# Changing a nanobody against a peroxiredoxin

A phenylalanine on a loop of the target, a thioredoxin-dependent peroxiredoxin from Thermoproteaceae, nestles among several side chains of the starting nanobody. Every structure and binding outcome described here comes from computation, not measurement.

Target sequence: MVREGELAPDFEAVAHDGSRVRLSDLRGKWVVLYFFPKAFTPGCTREARSFSAEWGEFRKMGVEVMGVSRDDPATLARFAEAEGAGFKFISDQDGSVAKAYGVLGMLGMADRVTFVIDPEGKVAGVVKGFSVRPDQHPEAALRVVTQRARQQ

Starting nanobody: EVQLVESGGGLVQPGGSLRLSCAASGFSLSSIYGIGWVRRAPGKGEELVAYLNRLKGTTDYADSVKGRFTISADISKNTAYLQMNSLRVEDTAVYYCAKAEGDIPGDFDHWGQGTLVTVSS

Co-folded model of the target and the binder:
């Protein structure tokens, strides 16, 4: 699994809205990249809803938020609409992004892990663990950004 | 009240075996999506080592334990088990039983307190 201090693996993938996203194009911005197992399941729904509720705070700080799963773009588009998401979902159908981050888990689904990536593209924090509830990921990620921005 | 209580941990030599138990109360193992065993070891973090899908009747294992560990359940005793064979020093951890919230390994809504397994010569 990718560790704090390492360069976040680059990728190019299709988002839920049909646009293409390349991580390296986001240099200069903080990026919260959160992996989740599957759209429309109870934990993933709570996580997406919580990120949606915190979206305004992330936007104020200029933070890009993206969710990643192996669902196809059409499924993620329905999920984004259902949960009121203002941020992008990345369709990682072949699991290559999850594998590059070392979070491709049991049964071939992505583990619930959030990477906080600094403007230079380095991992500044990782939110993970079964004791961290899905709805706690946004607040934990925001805390990393806030703390690290103060340290310059 | 939903509860999971692990037992069967202890000190064992490399190459040895242990059987962990997870006694469930407040729900029936026959009515859940699945149950898993998660371990925490210093320097390794949390690892889901075994998962039993109750709906499909299938089992899955982490590569680190595949062929050595077996998850099972006895519905009449409302108890799940982890049979651990050919134990290695790197299997030293606190082992937790966890109840799946849905049909997703890793989405757990209830946990036990854990049982310590120490593999040492």
């Amino acid at each position: 699994m990718v560790r704090e201090g390492e360069l976040a693996p680059d990728f190019e993938a299709v988002a839920h809205d049909g646009s293409r996203v390349r991580l390296s194009d986001l240099r200069g911005k903080w990026v919260v990249l959160y992996f989740f197992p599957k759209a429309f399941t109870p934990g993933c729904t709570r996580e997406a809803r919580s990120f949606s509720a915190e979206w305004g705070e992330f936007r104020k700080m200029g933070v890009e938020v993206m969710g990643v799963s192996r669902d196809d773009p059409a499924t993620l588009a329905r999920f984004a609409e259902a949960e009121g998401a203002g941020f992008k979902f990345i369709s990682d159908q072949d699991g290559s992004v999850a594998k590059a981050y070392g979070v491709l888990g049991m049964l071939g689904m992505a583990d619930r892990v959030t990477f906080v990536i600094d403007p230079e593209g380095k991992v500044a924090g990782v939110v993970k663990g079964f004791s961290v509830r899905p709805d706690q990921h946004p607040e934990a990620a925001l805390r990393v950004v806030t703390q690290r921005a103060r340290q310059q | 009240e939903v509860q999971l209580v692990e037992s069967g941990g202890g000190l064992v030599q490399p190459g040895g075996s242990l059987r962990l138990s997870c006694a469930a109360s407040g729900f029936s193992l026959s009515s859940i999506y699945g149950i898993g065993w998660v371990r925490r070891a210093p320097g390794k973090g949390e690892e889901l080592v075994a998962y039993l899908n109750r709906l499909k009747g299938t089992t899955d294992y982490a590569d680190s334990v595949k062929g050595r560990f077996t998850i099972s359940a006895d519905i009449s005793k409302n108890t799940a088990y982890l049979q651990m064979n050919s134990l290695r020093v790197e299997d030293t951890a606190v082992y937790y039983c966890a109840k799946a919230e849905g049909d997703i390994p890793g989405d757990f809504d209830h946990w036990g307190q854990g049982t310590l397994v120490t593999v040492s010569s």

Numbering runs sequentially along each chain, not by an antibody scheme. That phenylalanine, target F130, meets nanobody framework residues V38, E46, L48 and W111, plus F108 of CDR3, the loop containing positions 100 to 108. Each candidate changes the template, meaning the best nanobody so far.

## D to L at position 107, F to N at 108

D107 forms a salt bridge with target R112, and F108 rests against target F130. The predicted summary for this pair: a large setback. No reliable complex emerges, plausibly because a charge pair and an aromatic contact disappear together.

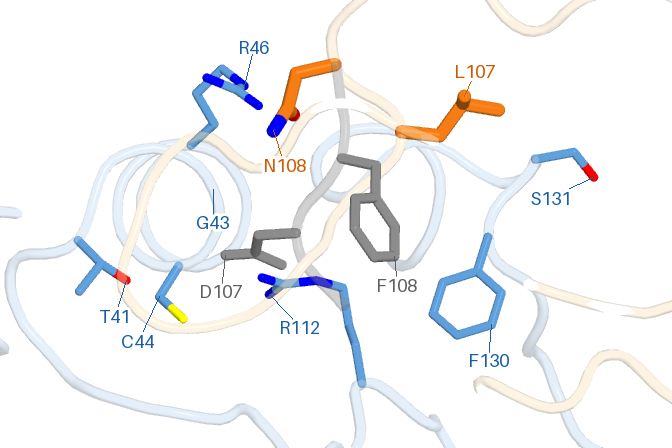
D107L and F108N overlaid on the template's pose near target R112 and F130, with old side chains gray, new ones orange and target residues blue. Throughout, dashed lines are the polar contacts of just the one model drawn; the description keeps to bonds found in a majority of the models.

## I to L at position 104, P to K at 105

I104 touches target P37, K38, T41 and M109, while P105 touches target L107. Once both changes are in, expected affinity is far lower. Docking becomes uncertain; lysine may suit this greasy patch poorly.

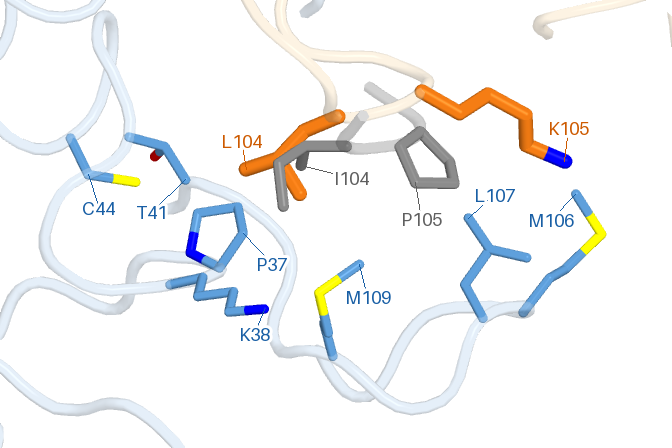
I104L and P105K near target P37, K38, L107 and M109.

## G to A at position 106, F to Y at 108

G106 grazes target F130, which F108 contacts fully. With these changes, modelled binding comes out stronger, and this candidate becomes the template. Y108 keeps the ring contact and A106 reaches target P37, although I104 loses target K38. The added methyl may fill a small gap.

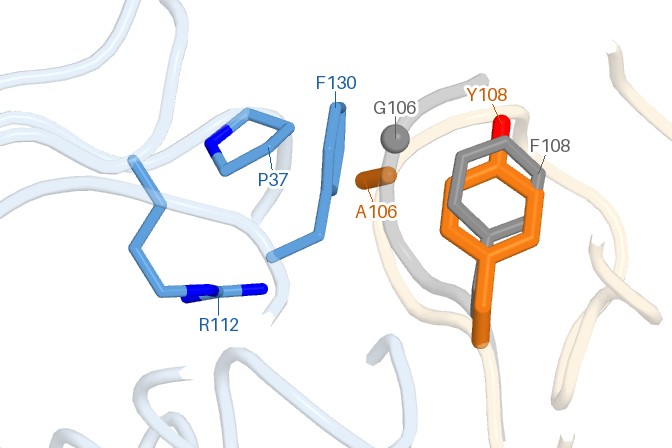
G106A and F108Y near target P37, R112 and F130.

## E to D at position 101, D to R at 107

E101 and D107 pair with target R46 and R112, respectively. The computed verdict is a large setback. The nanobody finds no clear placement, perhaps because its new arginine repels the target's arginines.

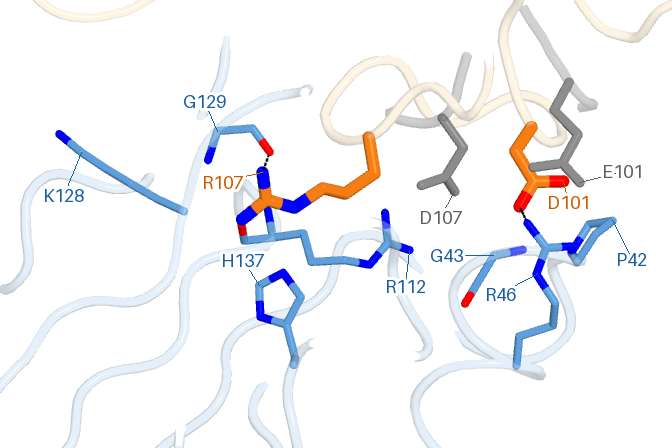
E101D and D107R near target R46 and R112.

## A to G at position 106

A106 leans on target P37. Once glycine returns, predicted affinity is lower. G106 only brushes target P37 and R112, suggesting that the methyl helps through packing or by restraining the loop.

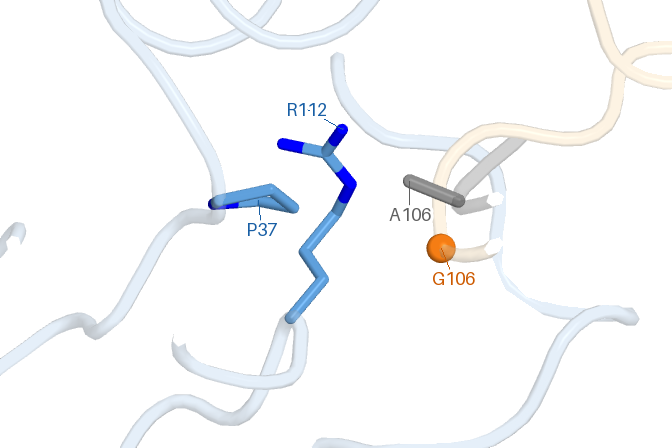
A106G beside target P37 and R112.

## A to K at position 106

Lysine replaces the methyl that meets target P37. Modelled binding comes out far weaker than the template's. No dependable pose remains, so a long, positive side chain probably fits badly near target R112.

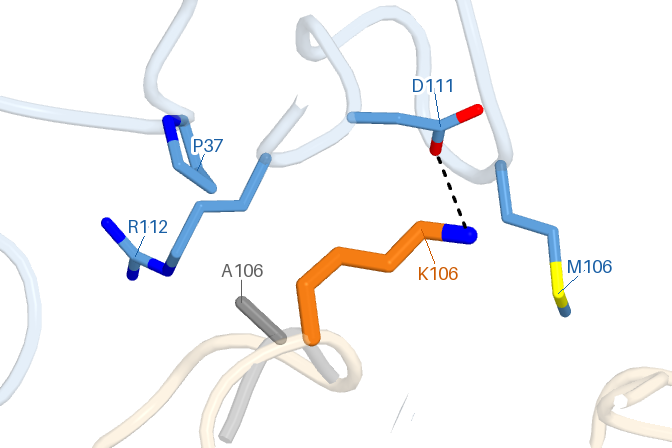
A106K near target P37, D111 and R112.

## A to L at position 50, I to M at 104

Framework A50 skims target M106; I104 contacts target P37, T41 and M109. In summary, a large predicted setback. The complex is unresolved, possibly through crowding at 50 or loss of isoleucine's branched shape.

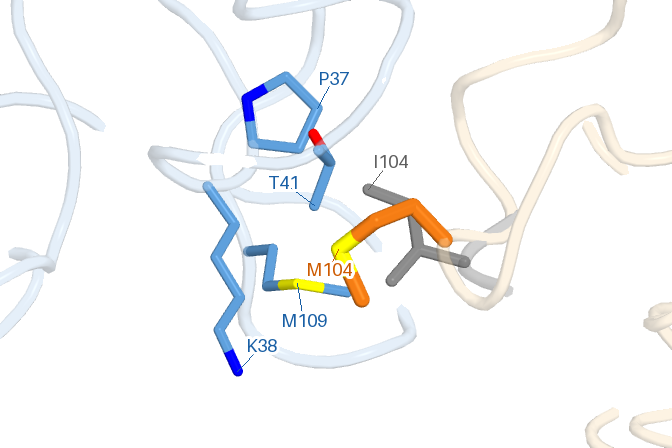
I104M among target P37, K38, T41 and M109.

## Y to V at position 108

Y108 lies against target F130. With valine in the sequence, expected affinity drops. V108 still reaches that ring, but A106 loses target P37, hinting that an aromatic residue supports the interface better.

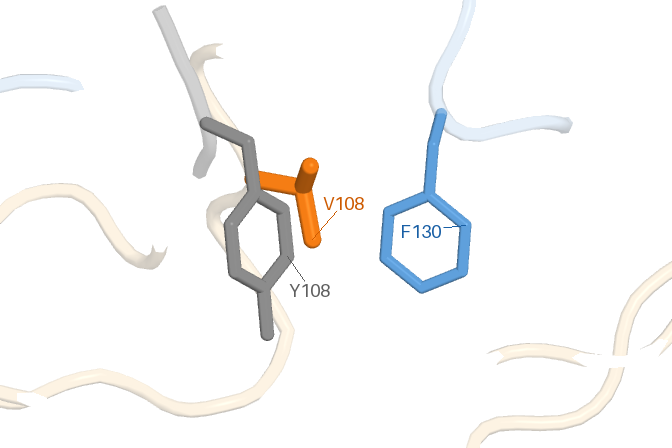
Y108V beside target F130.

## K to S at position 56, T to S at 58, A to G at 100

Neither A100 nor CDR2's K56 and T58 steadily touches the target. Computed binding comes out far weaker, with no convincing pose. Direct contacts do not explain this.

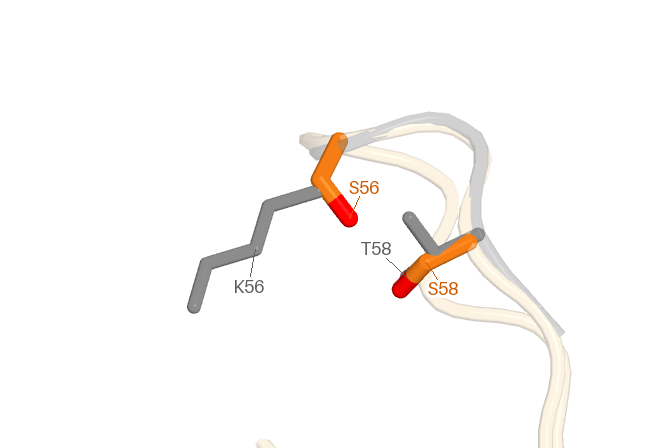
K56S and T58S overlaid on the template's pose, with no target residue close enough to draw.

## E to D at position 101, A to G at 106

E101 pairs with target R46, and A106 meets target P37. The prediction amounts to a large setback. Docking is unreliable, unlike with G106 alone, so the shorter acid probably adds to the damage.

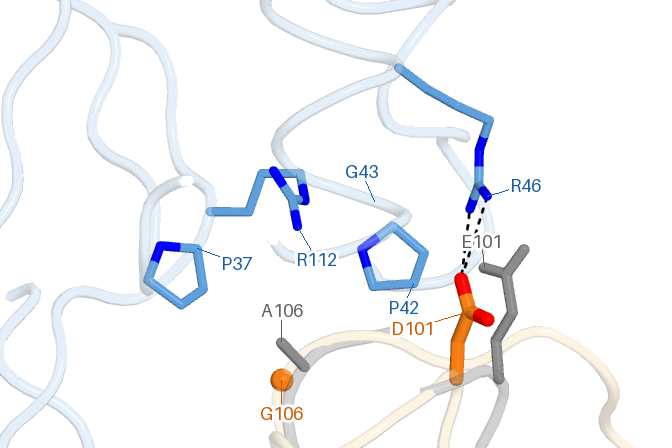
E101D and A106G near target P37 and R46.

## P to K at position 105, A to G at 106, D to S at 107

P105 contacts target L107 and M109, A106 meets target P37, and D107 pairs with target R112. Once all three change, modelled affinity falls sharply. No settled complex appears, perhaps because the loop loses both stiffness and a salt bridge.

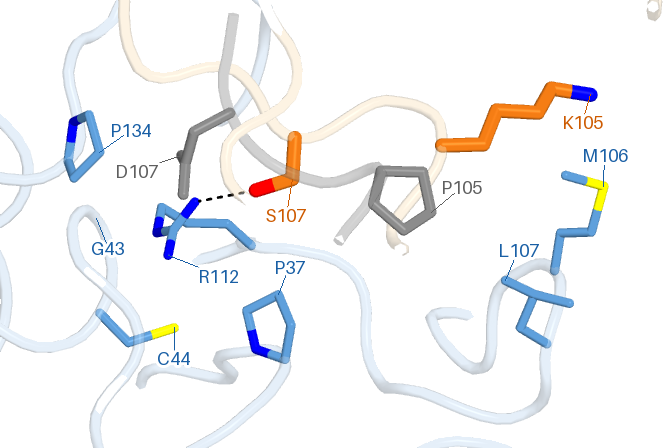
P105K and D107S near target L107 and R112.

## E to R at position 101, A to G at 106

The template's residues here engage target R46 and P37, respectively. With this pair, predicted binding is much weaker and placement doubtful. Arginine facing arginine likely compounds the loss of the methyl.

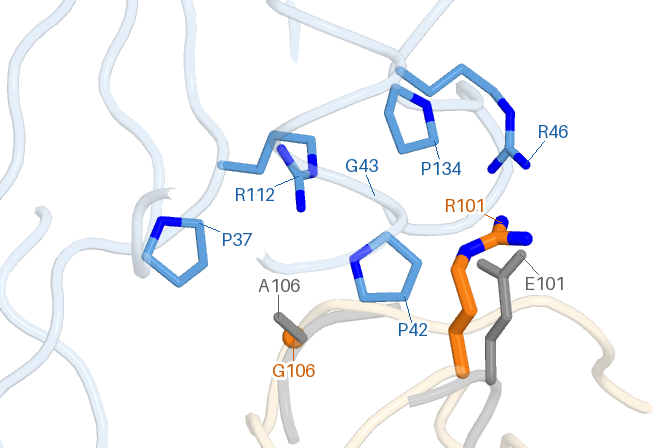
E101R and A106G near target P37 and R46.

## P to K at position 105, D to I at 107

P105 rests on target L107 and M109, while D107 bridges to target R112. The computed summary: a large setback. No trustworthy pose survives despite keeping A106; the loop may become too positive for this site.

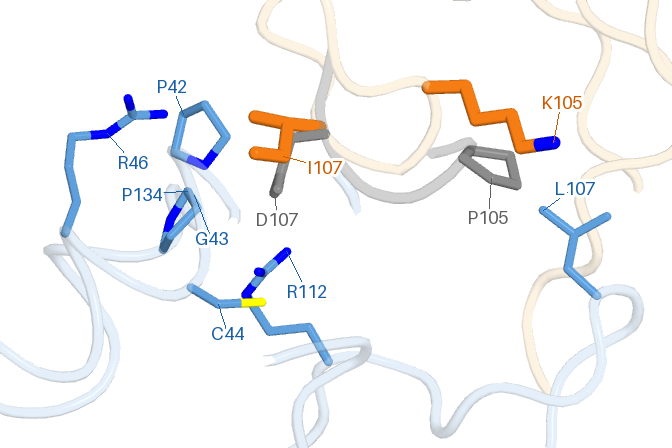
P105K and D107I near target R46, L107 and R112.

## E to D at position 101

E101 forms a salt bridge with target R46. Once aspartate is in, expected affinity is lower. The bridge persists, but a side chain one carbon shorter may form it with poorer geometry.

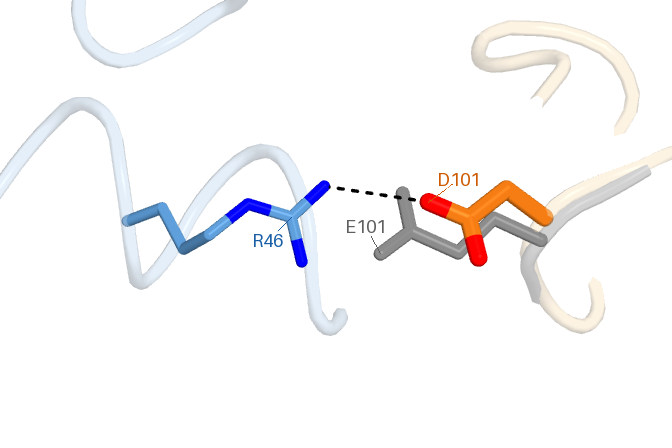
E101D beside target R46.

## K to S at position 56, E to D at 101, Y to F at 108

K56 has no steady partner, E101 pairs with target R46, and Y108 touches target F130. Modelled binding comes out stronger, making this the new template. S56 remains free, while D101 and F108 keep those partners. Nanobody D103 gains a salt bridge to target K38, which I104 touches again, and A106 loses target P37. Since D101 alone hurts, the gain probably involves S56, F108 or both.

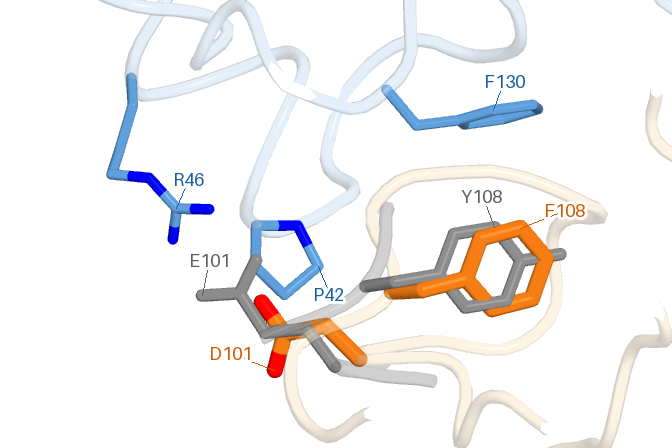
E101D and Y108F near target P42, R46 and F130.

## A to Y at position 50, P to F at 105

A50 lightly touches target M106; P105 sits against target M106 and L107. The predicted result is a large setback. No clear docking remains, and two added rings may be too bulky here.

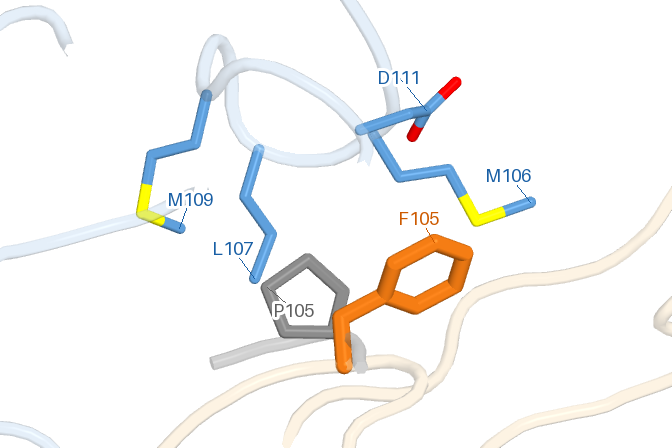
P105F near target M106, L107 and M109.

## D to E at position 101

D101 pairs with target R46. Once glutamate is restored, computed affinity is higher, and this candidate becomes the template. E101 keeps the bridge and also touches target P42, although D103 loses target K38. Longer reach is the likely advantage, consistent with the reverse change.

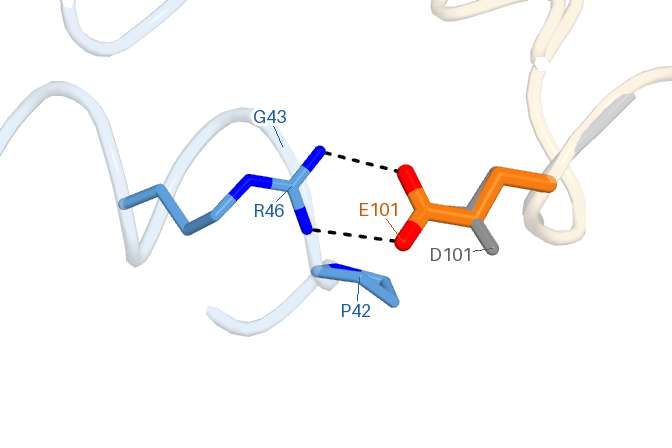
D101E near target P42, G43 and R46.

## A to W at position 50, Y to L at 51, T to M at 58

A50 grazes target M106; in CDR2, Y51 presses on target L107 and T58 brushes it. With these changes, predicted binding comes out far weaker. The pose is uncertain, possibly reflecting tryptophan's bulk or the lost tyrosine contact.

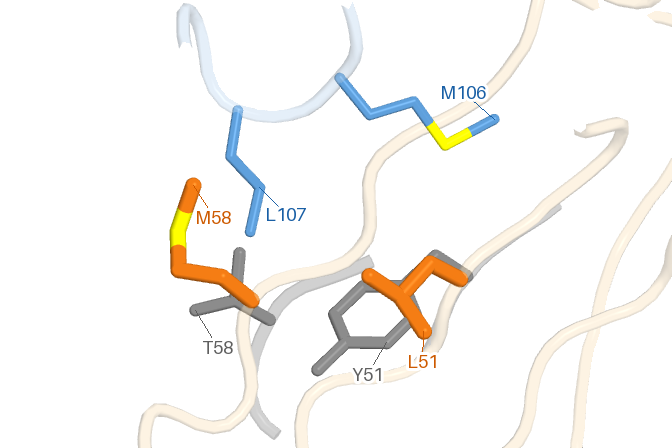
Y51L and T58M overlaid on the template's pose near target M106 and L107.

## What this target wants

The best design carries K to S at position 56 and G to A at position 106; positions 101 and 108 are back to their original residues. It is predicted to bind far better than the start, with a confidently modelled interface.

Final nanobody: EVQLVESGGGLVQPGGSLRLSCAASGFSLSSIYGIGWVRRAPGKGEELVAYLNRLSGTTDYADSVKGRFTISADISKNTAYLQMNSLRVEDTAVYYCAKAEGDIPADFDHWGQGTLVTVSS

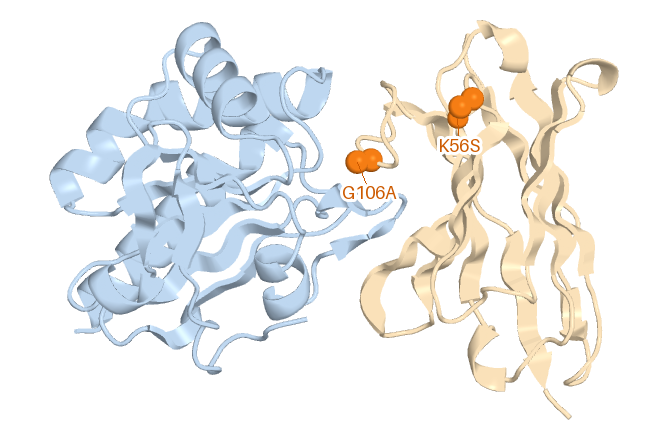
The final complex, with the target pale blue, the nanobody pale orange, and its changed side chains, S56 and A106, as orange spheres.

The predictions favor enclosing target F130 with an aromatic residue at nanobody position 108 and framework V38, E46 and W111. They favor acids facing the target's arginines: glutamate over aspartate at 101, and aspartate at 107. Hydrophobic nanobody residues L48, Y51, I104 and P105 cover target P37, M106, L107 and M109, while nanobody D60 hydrogen-bonds to the target backbone. Positions 104, 105 and 107 change only in combinations, so their individual requirements are less certain.

At 106, alanine is favored over glycine or lysine, though the final contacts do not explain why. The predictions disfavor combinations that add positive charge to CDR3, remove either acid or put bulk at position 50.